# Side-chain swaps in a minibinder for a Digenea protein

The target is a polysaccharide biosynthesis domain-containing protein from Digenea. Its site combines a largely nonpolar helix face with neighboring strands and loops, bordered by charged side chains.

Target sequence: MVDVDVKNYVNDPNIELQWAIRSYEHAETHFRLLCSVSDLAGLRLTRMDDRIYEEFCKVFPDLDVSLLSEDQLKSPESKALWRDFCNKFSEELEDYNLATLFRLDASKAYDEHNTCVGRLFLLNLHSLSVPRIQFLALEIARNRRGDNKPEVLRQLQ

The starting design is a helical minibinder of 63 residues: MSKFDLFEERMEKIVKEIFRLRRELKSSGSDSSVSLKKIYELLEKFEGFSPEARKLFLYFFSQ

Predicted starting complex, target first:
Amino acid sequence: MVDVDVKNYVNDPNIELQWAIRSYEHAETHFRLLCSVSDLAGLRLTRMDDRIYEEFCKVFPDLDVSLLSEDQLKSPESKALWRDFCNKFSEELEDYNLATLFRLDASKAYDEHNTCVGRLFLLNLHSLSVPRIQFLALEIARNRRGDNKPEVLRQLQ
Amino acid sequence: MSKFDLFEERMEKIVKEIFRLRRELKSSGSDSSVSLKKIYELLEKFEGFSPEARKLFLYFFSQ
Repeated sequence: MVDVDVKNYVNDPNIELQWAIRSYEHAETHFRLLCSVSDLAGLRLTRMDDRIYEEFCKVFPDLDVSLLSEDQLKSPESKALWRDFCNKFSEELEDYNLATLFRLDASKAYDEHNTCVGRLFLLNLHSLSVPRIQFLALEIARNRRGDNKPEVLRQLQ
Repeated sequence: MSKFDLFEERMEKIVKEIFRLRRELKSSGSDSSVSLKKIYELLEKFEGFSPEARKLFLYFFSQ
């Protein structure tokens, strides 16, 4: 994986391709996990899941994570809220060069119509962990609220 | 538009094309000449890839 200096990042098609491939592989792994675990509500994705979910509920009390709107997610207001939320955890996760994907509709698989790239933000640190934190918040919420249903998702394999 | 917004848009286009190609390869069956043609068509759709990145892409689809 190519290291990216966040402070000096310039658009480079080779970096974009590498991140796209890595994020696709992560999504495949995540979907297999969703299909393989019988109790997603009890699944821990990180040591920080409880903190992430507690803060998510405070910042996004009305967000329906079962079906996300791409237009709403891309609005300036939503981007600002997610940037502020993710910055609260930015020093505690260390996956610097991985953009993350999330599904818009939790009842469907990843595909070209049900996939959104996590928001990237300029960090004041050496980390690009922000997309991963957004992914974790959404998927922890989906797991704890019962939106990820293994019996439904297995049928989409 | 910020440079991170631009990165997100470009990466999203690449990712969506990867999902589309994977779906098309599954539905077209296992004809290897059709599969290879589709992979090269995708590589030509995006400019600026180095020889190393093209090899990475081909390796990715060989799995």

Every structure and binding effect described here is computed, not measured.

The binder's first helix lies across target residues W19, A20, Y24 and V117, while a loop and the third helix meet the target's P13, N14, L17 and I21. Each variant is made from, and compared with, the best design so far, called the template. Below, residues belong to the binder unless marked as the target's.

## K3W and F60V

Following K3W and F60V, the binder is predicted to bind more weakly. W3 trades lysine's hydrogen bond to the backbone of target Y9 for packing against target V6 and V10. In the third helix, V60 keeps target I21 but cannot reach target Y24 and E25 as phenylalanine does. Either swap could be responsible.

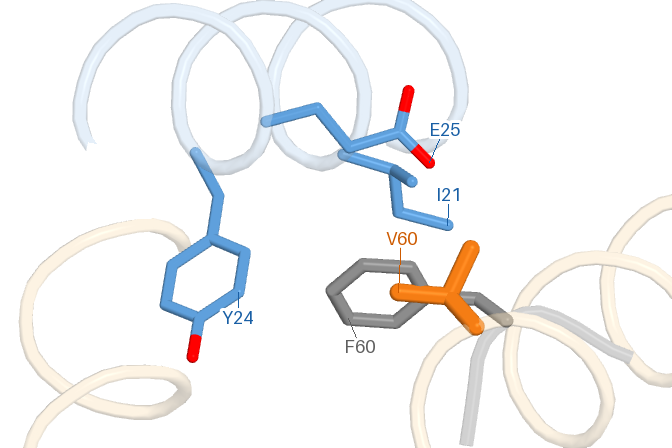
F60V beside target I21, Y24 and E25, with the old side chain in gray, the new one in orange and target residues in blue. In every panel, a dashed line is a polar contact in that particular model; the description keeps to bonds found in a majority of the models.

## S50N

The S50N change seems to hurt predicted binding. In the loop, S50 hydrogen-bonds to target N14 through both backbone and side chain. Asparagine makes no lasting contact, and L56 also loses target Q18 and I21. Serine's short hydroxyl probably suits the spacing better than a longer amide.

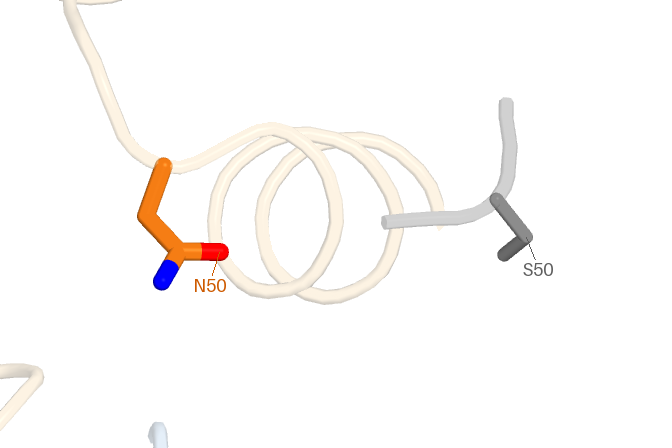
S50N, with the old binder overlaid on the new pose and no target residue near enough to draw.

## A53H

The A53H variant gives a predicted affinity loss. Alanine, in the third helix, rests against target N14. Histidine instead meets target P13 and L17 and hydrogen-bonds to that proline's backbone, but F49 loses target P13 and I14 loses target L17. The ring may be displacing its own neighbors.

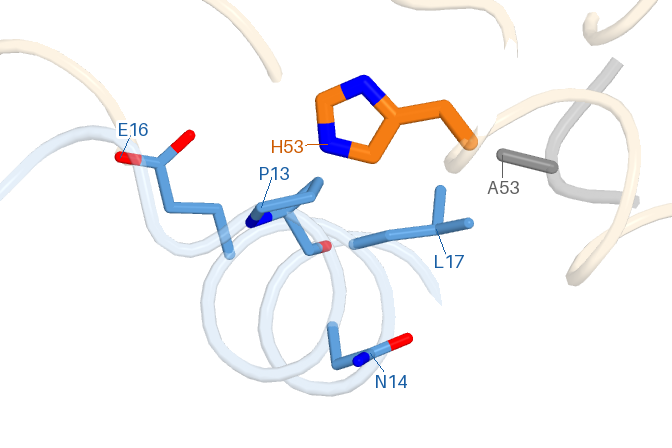
A53H among target P13, N14, E16 and L17.

## E12D and R22K

With E12D and R22K included, the binder is expected to track the template closely. The shorter D12 still touches target V117 but gives up the hydrogen bond to its backbone and a salt bridge to target K74. K22 lies against target Y24 just as arginine does. The contacts do not explain why the losses cost so little. Neither swap is kept.

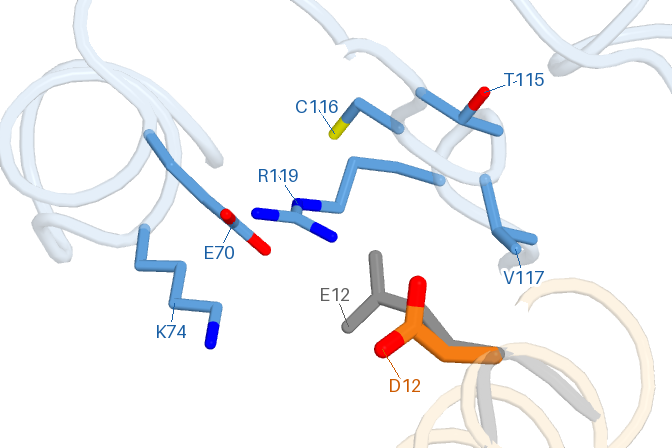
E12D near target E70, K74, V117 and R119.

## I18T and R20K

If I18T and R20K are introduced, predicted binding is impaired. In the first helix, I18 covers target A20 and Y24, whereas the smaller, more polar threonine reaches only the tyrosine. The binder shifts, and M11 loses target V117. Position 20 only grazes target E112 either way, so lost nonpolar packing at 18 is the likelier cause.

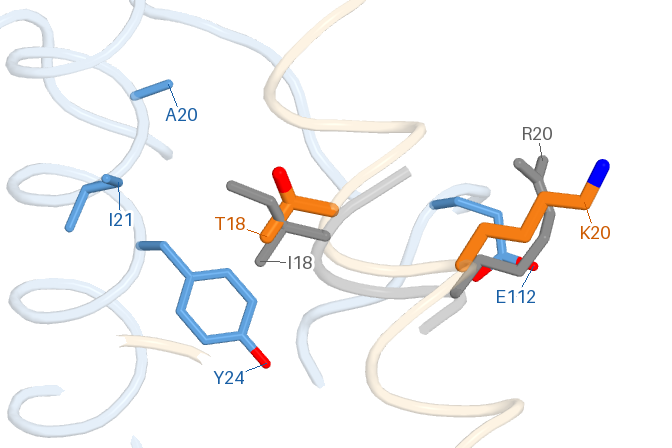
I18T and R20K with target A20, I21, Y24 and E112.

## M11L and V15A

According to the prediction, M11L and V15A make the binder no better or worse at holding the target. M11 sits among target W19, A20, A99 and V117, while leucine touches target E16 and W19. A15 keeps target L101 but loses target A20. New salt bridges from D5 and E8 to target R83 may offset the thinner packing. The template stays.

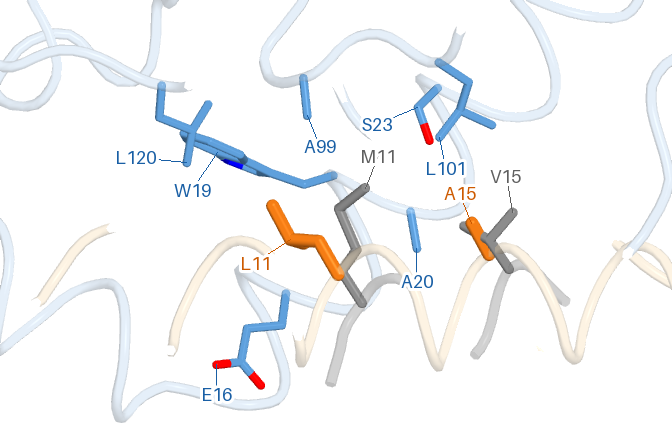
M11L and V15A with target E16, W19, A20, A99 and L101.

## M11F and R22K

Following M11F and R22K, the binder is predicted to bind more strongly. F11 occupies methionine's pocket of target W19, A20, A99 and V117, and K22 stays against target Y24. Nearby, F7 gains target V10 and L123, although I14 loses target L17 and A20.

A rigid aromatic ring plausibly fills this nonpolar pocket better than methionine or leucine, but neither swap is tested alone. Both enter the template.

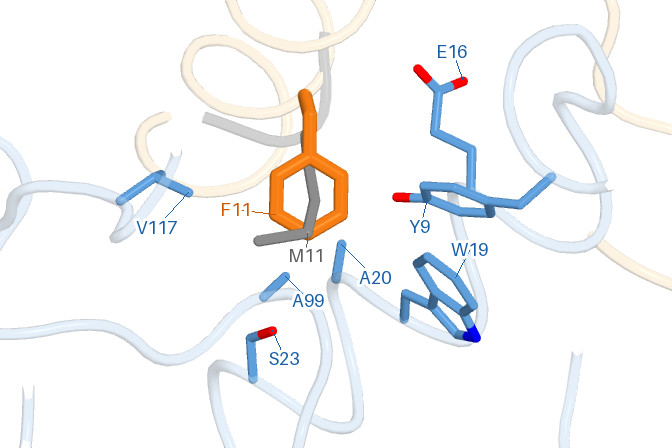
M11F among target W19, A20, A99 and V117.

## L25I

The L25I change seems to do nothing to predicted binding. Neither side chain makes a lasting target contact from this spot in the first helix, and F7 parts from target L123 at no evident cost. The template keeps leucine.

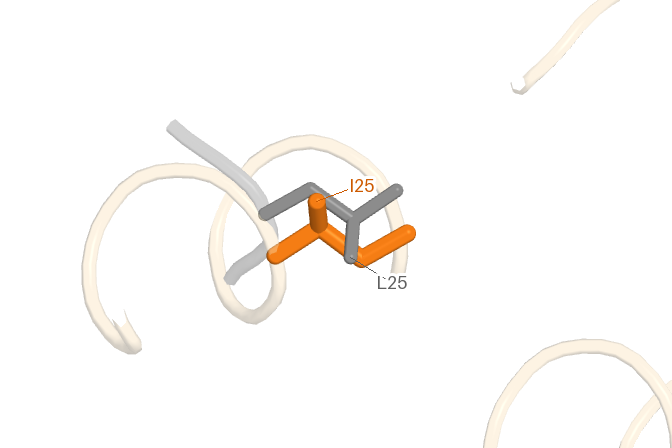
L25I, with no target residue near enough to draw.

## F7Y

The F7Y variant comes out level in predicted affinity. F7 touches target V10, E16 and L123, of which tyrosine retains only the valine. The position may tolerate either aromatic ring, but the added hydroxyl brings no apparent benefit and is not adopted.

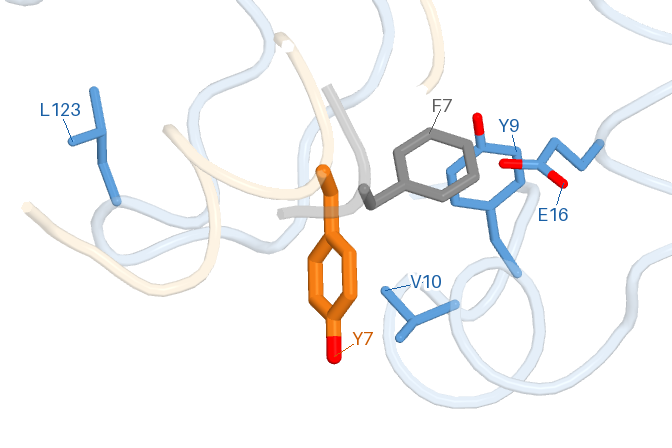
F7Y beside target Y9, V10, E16 and L123.

## I14M and I18L

As long as I14M and I18L are both included, the binder is expected to outbind the template. I14 touches target E16, whereas methionine reaches target L17 and A20. L18 keeps target A20 and lets go of target Y24.

Methionine's flexible chain may help by recovering nonpolar contacts that I14 lost when F11 and K22 arrived. The credit still belongs to the pair, and both are carried forward.

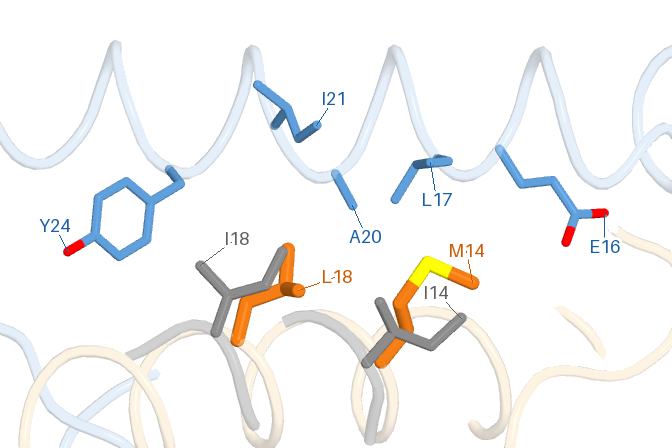
I14M and I18L along target E16, L17, A20, I21 and Y24.

## F7V and A53Q

If F7V and A53Q are introduced, the computed verdict is severe impairment. In this template F7 nestles against target V10, E16, W19 and L120, while valine only skims the surface. Q53 keeps target N14 and adds a hydrogen bond to the backbone of target P13. Lost packing at 7 and extra bulk at 53 could both contribute.

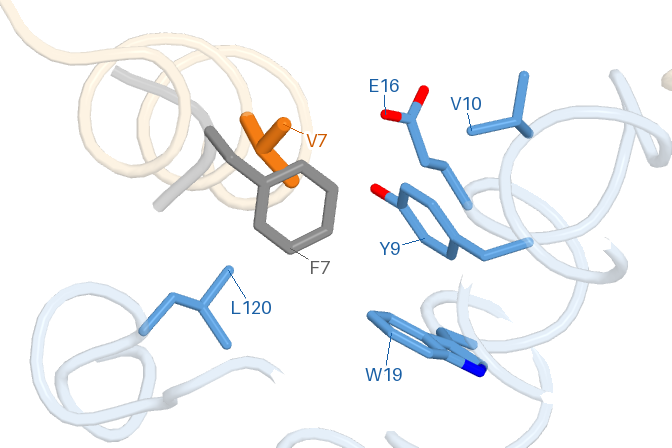
F7V with target Y9, V10, E16, W19 and L120.

## R20K

According to the prediction, R20K makes the binder better at holding the target. Arginine and lysine are both positive and both lie against target E112, so the contacts do not explain the gain. K20 joins the template. This also points toward I18T as the problem in the earlier pairing, although the template has changed since.

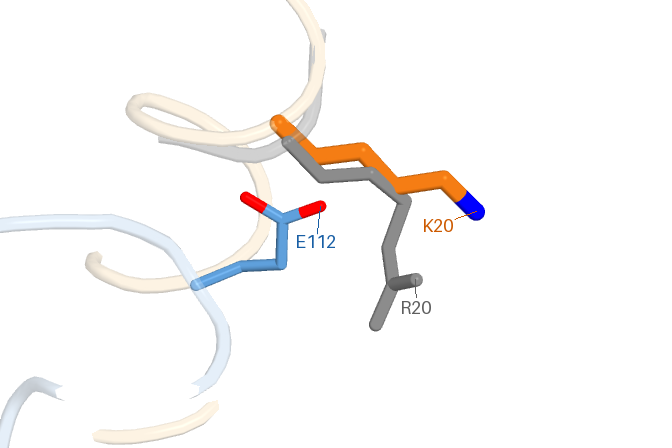
R20K next to target E112.

## E12R

Following E12R, modelled binding is far weaker. Arginine turns a like-charge encounter with target E70 into a salt bridge. However, it loses glutamate's bridge to target K74 and hydrogen bond to the backbone of target V117, and it brings positive charge near target R119. The bridges from D5 to target K79 and from K16 to target E70 also disappear. Since aspartate was tolerated in an earlier pair, charge reversal is probably the main problem.

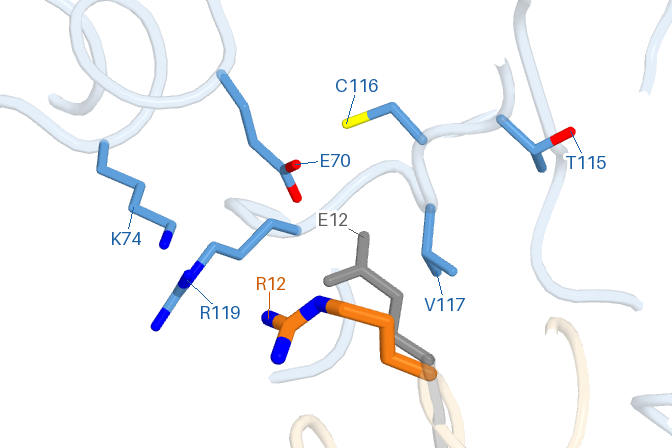
E12R near target E70, K74, V117 and R119.

## F49I

The F49I change seems to hurt predicted binding badly. The loop's phenylalanine spans target P13 and L17, but isoleucine reaches only the proline. F46 picks up target L17 without making up the difference, suggesting that a broad ring at 49 matters.

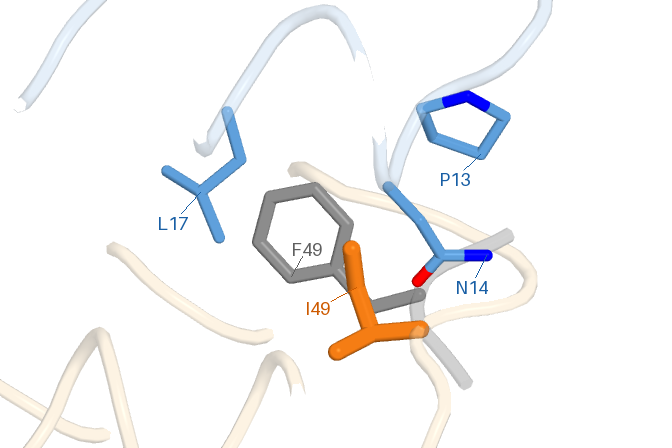
F49I beside target P13, N14 and L17.

## P51D

The P51D variant shows a large predicted affinity loss. Neither residue has a stable contact with the target, so contacts offer no explanation. Proline's rigidity at the start of the third helix may help position the neighboring F49 and S50.

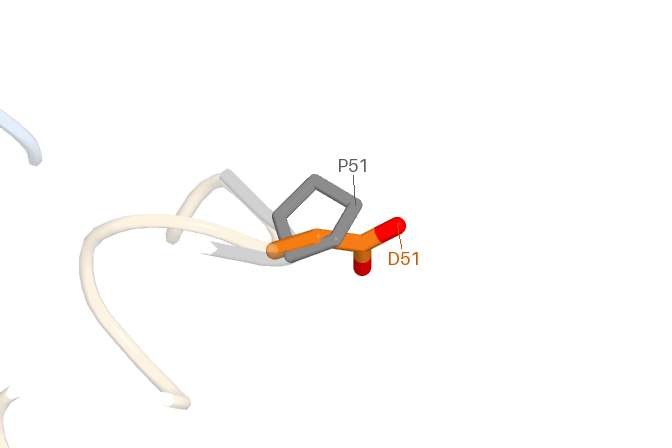
P51D, with the old binder overlaid on the new pose and no target residue near enough to draw.

## L21F and A53D

With L21F and A53D included, the binder is expected to fall far short of the template. Position 21 stays off the target, and D53 loses alanine's contact with target N14. The binder shifts, separating M14 from target L17 and F49 from target P13, and breaking an S50 hydrogen bond to target N14. A charged group in alanine's snug spot is a plausible cause, though F21 may contribute.

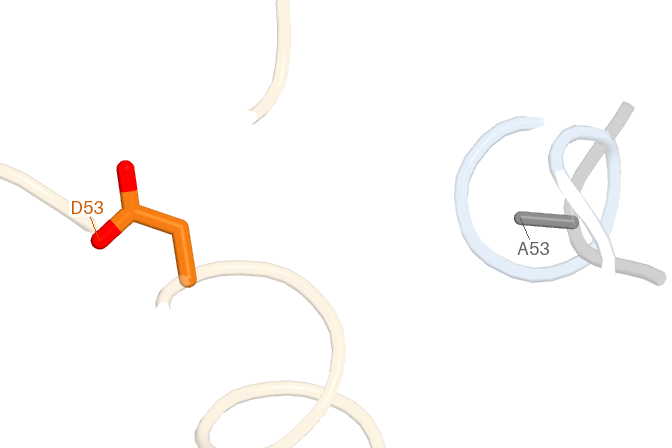
A53D, with the old binder overlaid on the new pose and no target residue near enough to draw.

## E12D and A53D

If E12D and A53D are introduced, predicted binding is greatly impaired. D12 again loses the links to target K74 and the backbone of target V117. D53 finds a hydrogen bond to target Q18, but S50 no longer bonds to target N14 and F49 leaves target P13. Both variants containing D53 disturb this loop, which casts suspicion on that swap.

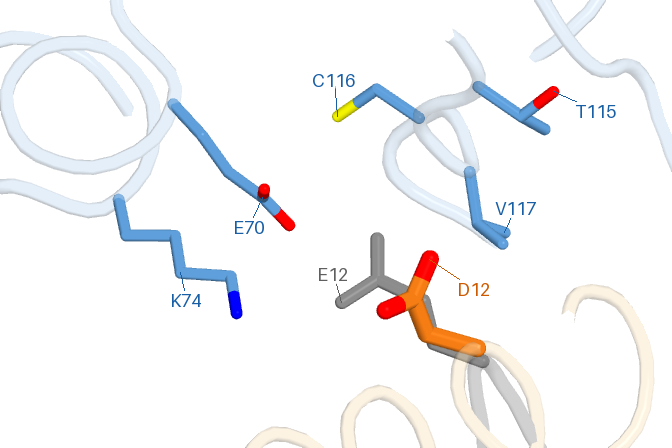
E12D with target E70, K74 and V117.

## E9D and S50P

According to the prediction, E9D and S50P make the binder much worse at holding the target. Position 9 has no persistent target contact with either acid. P50 touches target N14 but, lacking a hydroxyl and a backbone NH, does not reproduce serine's hydrogen bonds. A53 loses target N14 too, so the loop swap is the likelier cause.

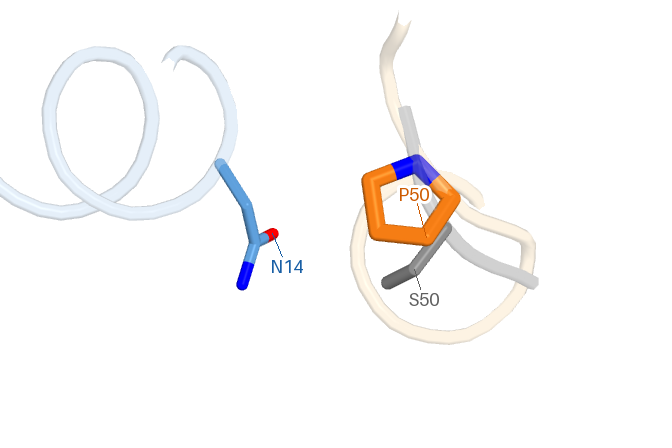
S50P beside target N14.

## E44D and F49I

Following E44D and F49I, the binder is predicted to bind far more weakly. Position 44, in the second helix, has no lasting target contact before or after. This time I49 touches both target P13 and L17, as phenylalanine does. Given the similar result for F49I alone, reaching the same partners is apparently no substitute for the ring's shape.

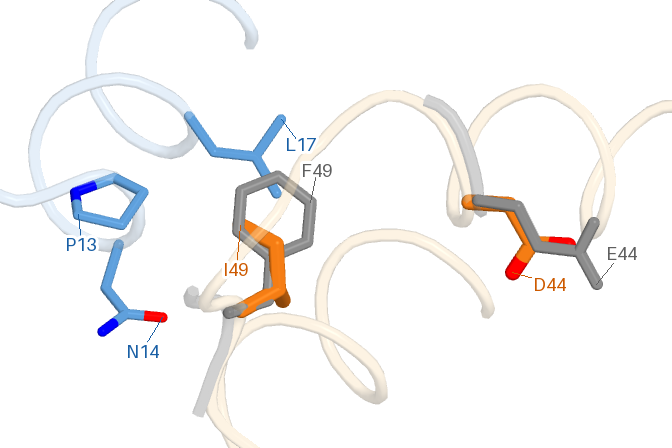
F49I and E44D, with target P13, N14 and L17.

## The final design

The best design carries M11F, I14M, I18L, R20K and R22K. It is predicted to bind far better than the start, with a confidently modelled interface.

Final sequence: MSKFDLFEERFEKMVKELFKLKRELKSSGSDSSVSLKKIYELLEKFEGFSPEARKLFLYFFSQ

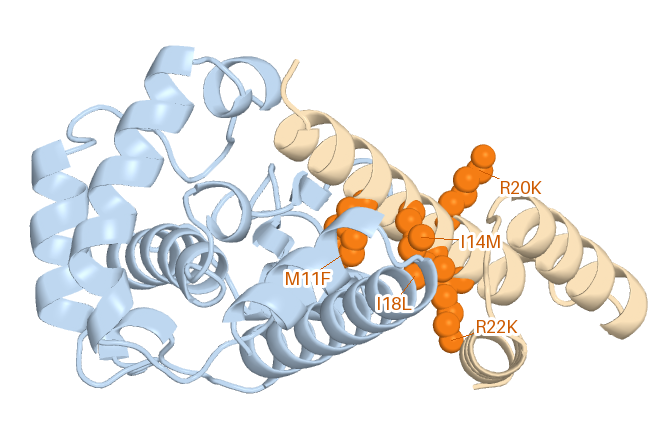
The final complex, with the target in pale blue, the binder in pale orange and side chains that differ from the start as orange spheres.

## What this target wants from a binder

The predictions favor a substantial nonpolar face on the first helix: an aromatic ring at 7, phenylalanine at 11 between target W19 and V117, and methionine at 14 with leucine at 18 around target A20. The gains here come from paired swaps, so individual contributions remain uncertain. V15 and F19 extend this face over target L101, while L56, F57 and F60 in the third helix cover target L17, I21 and Y24.

Around that core, they favor an acid at 12, where glutamate reaches target K74 and the backbone of target V117, and lysine at 20 beside target E112. D5, E8, R10, K16 and R23 also form salt bridges, though none is varied.

Near target P13 and N14, every variant that alters the original residues lowers predicted binding. The preferred arrangement is a broad ring at 49, a hydrogen-bonding serine at 50, proline at 51 and a small alanine at 53. The predictions argue against adding bulk or charge at 53 and reversing the charge at 12, and, more tentatively, against shrinking the nonpolar side chains at 7, 18 and 60.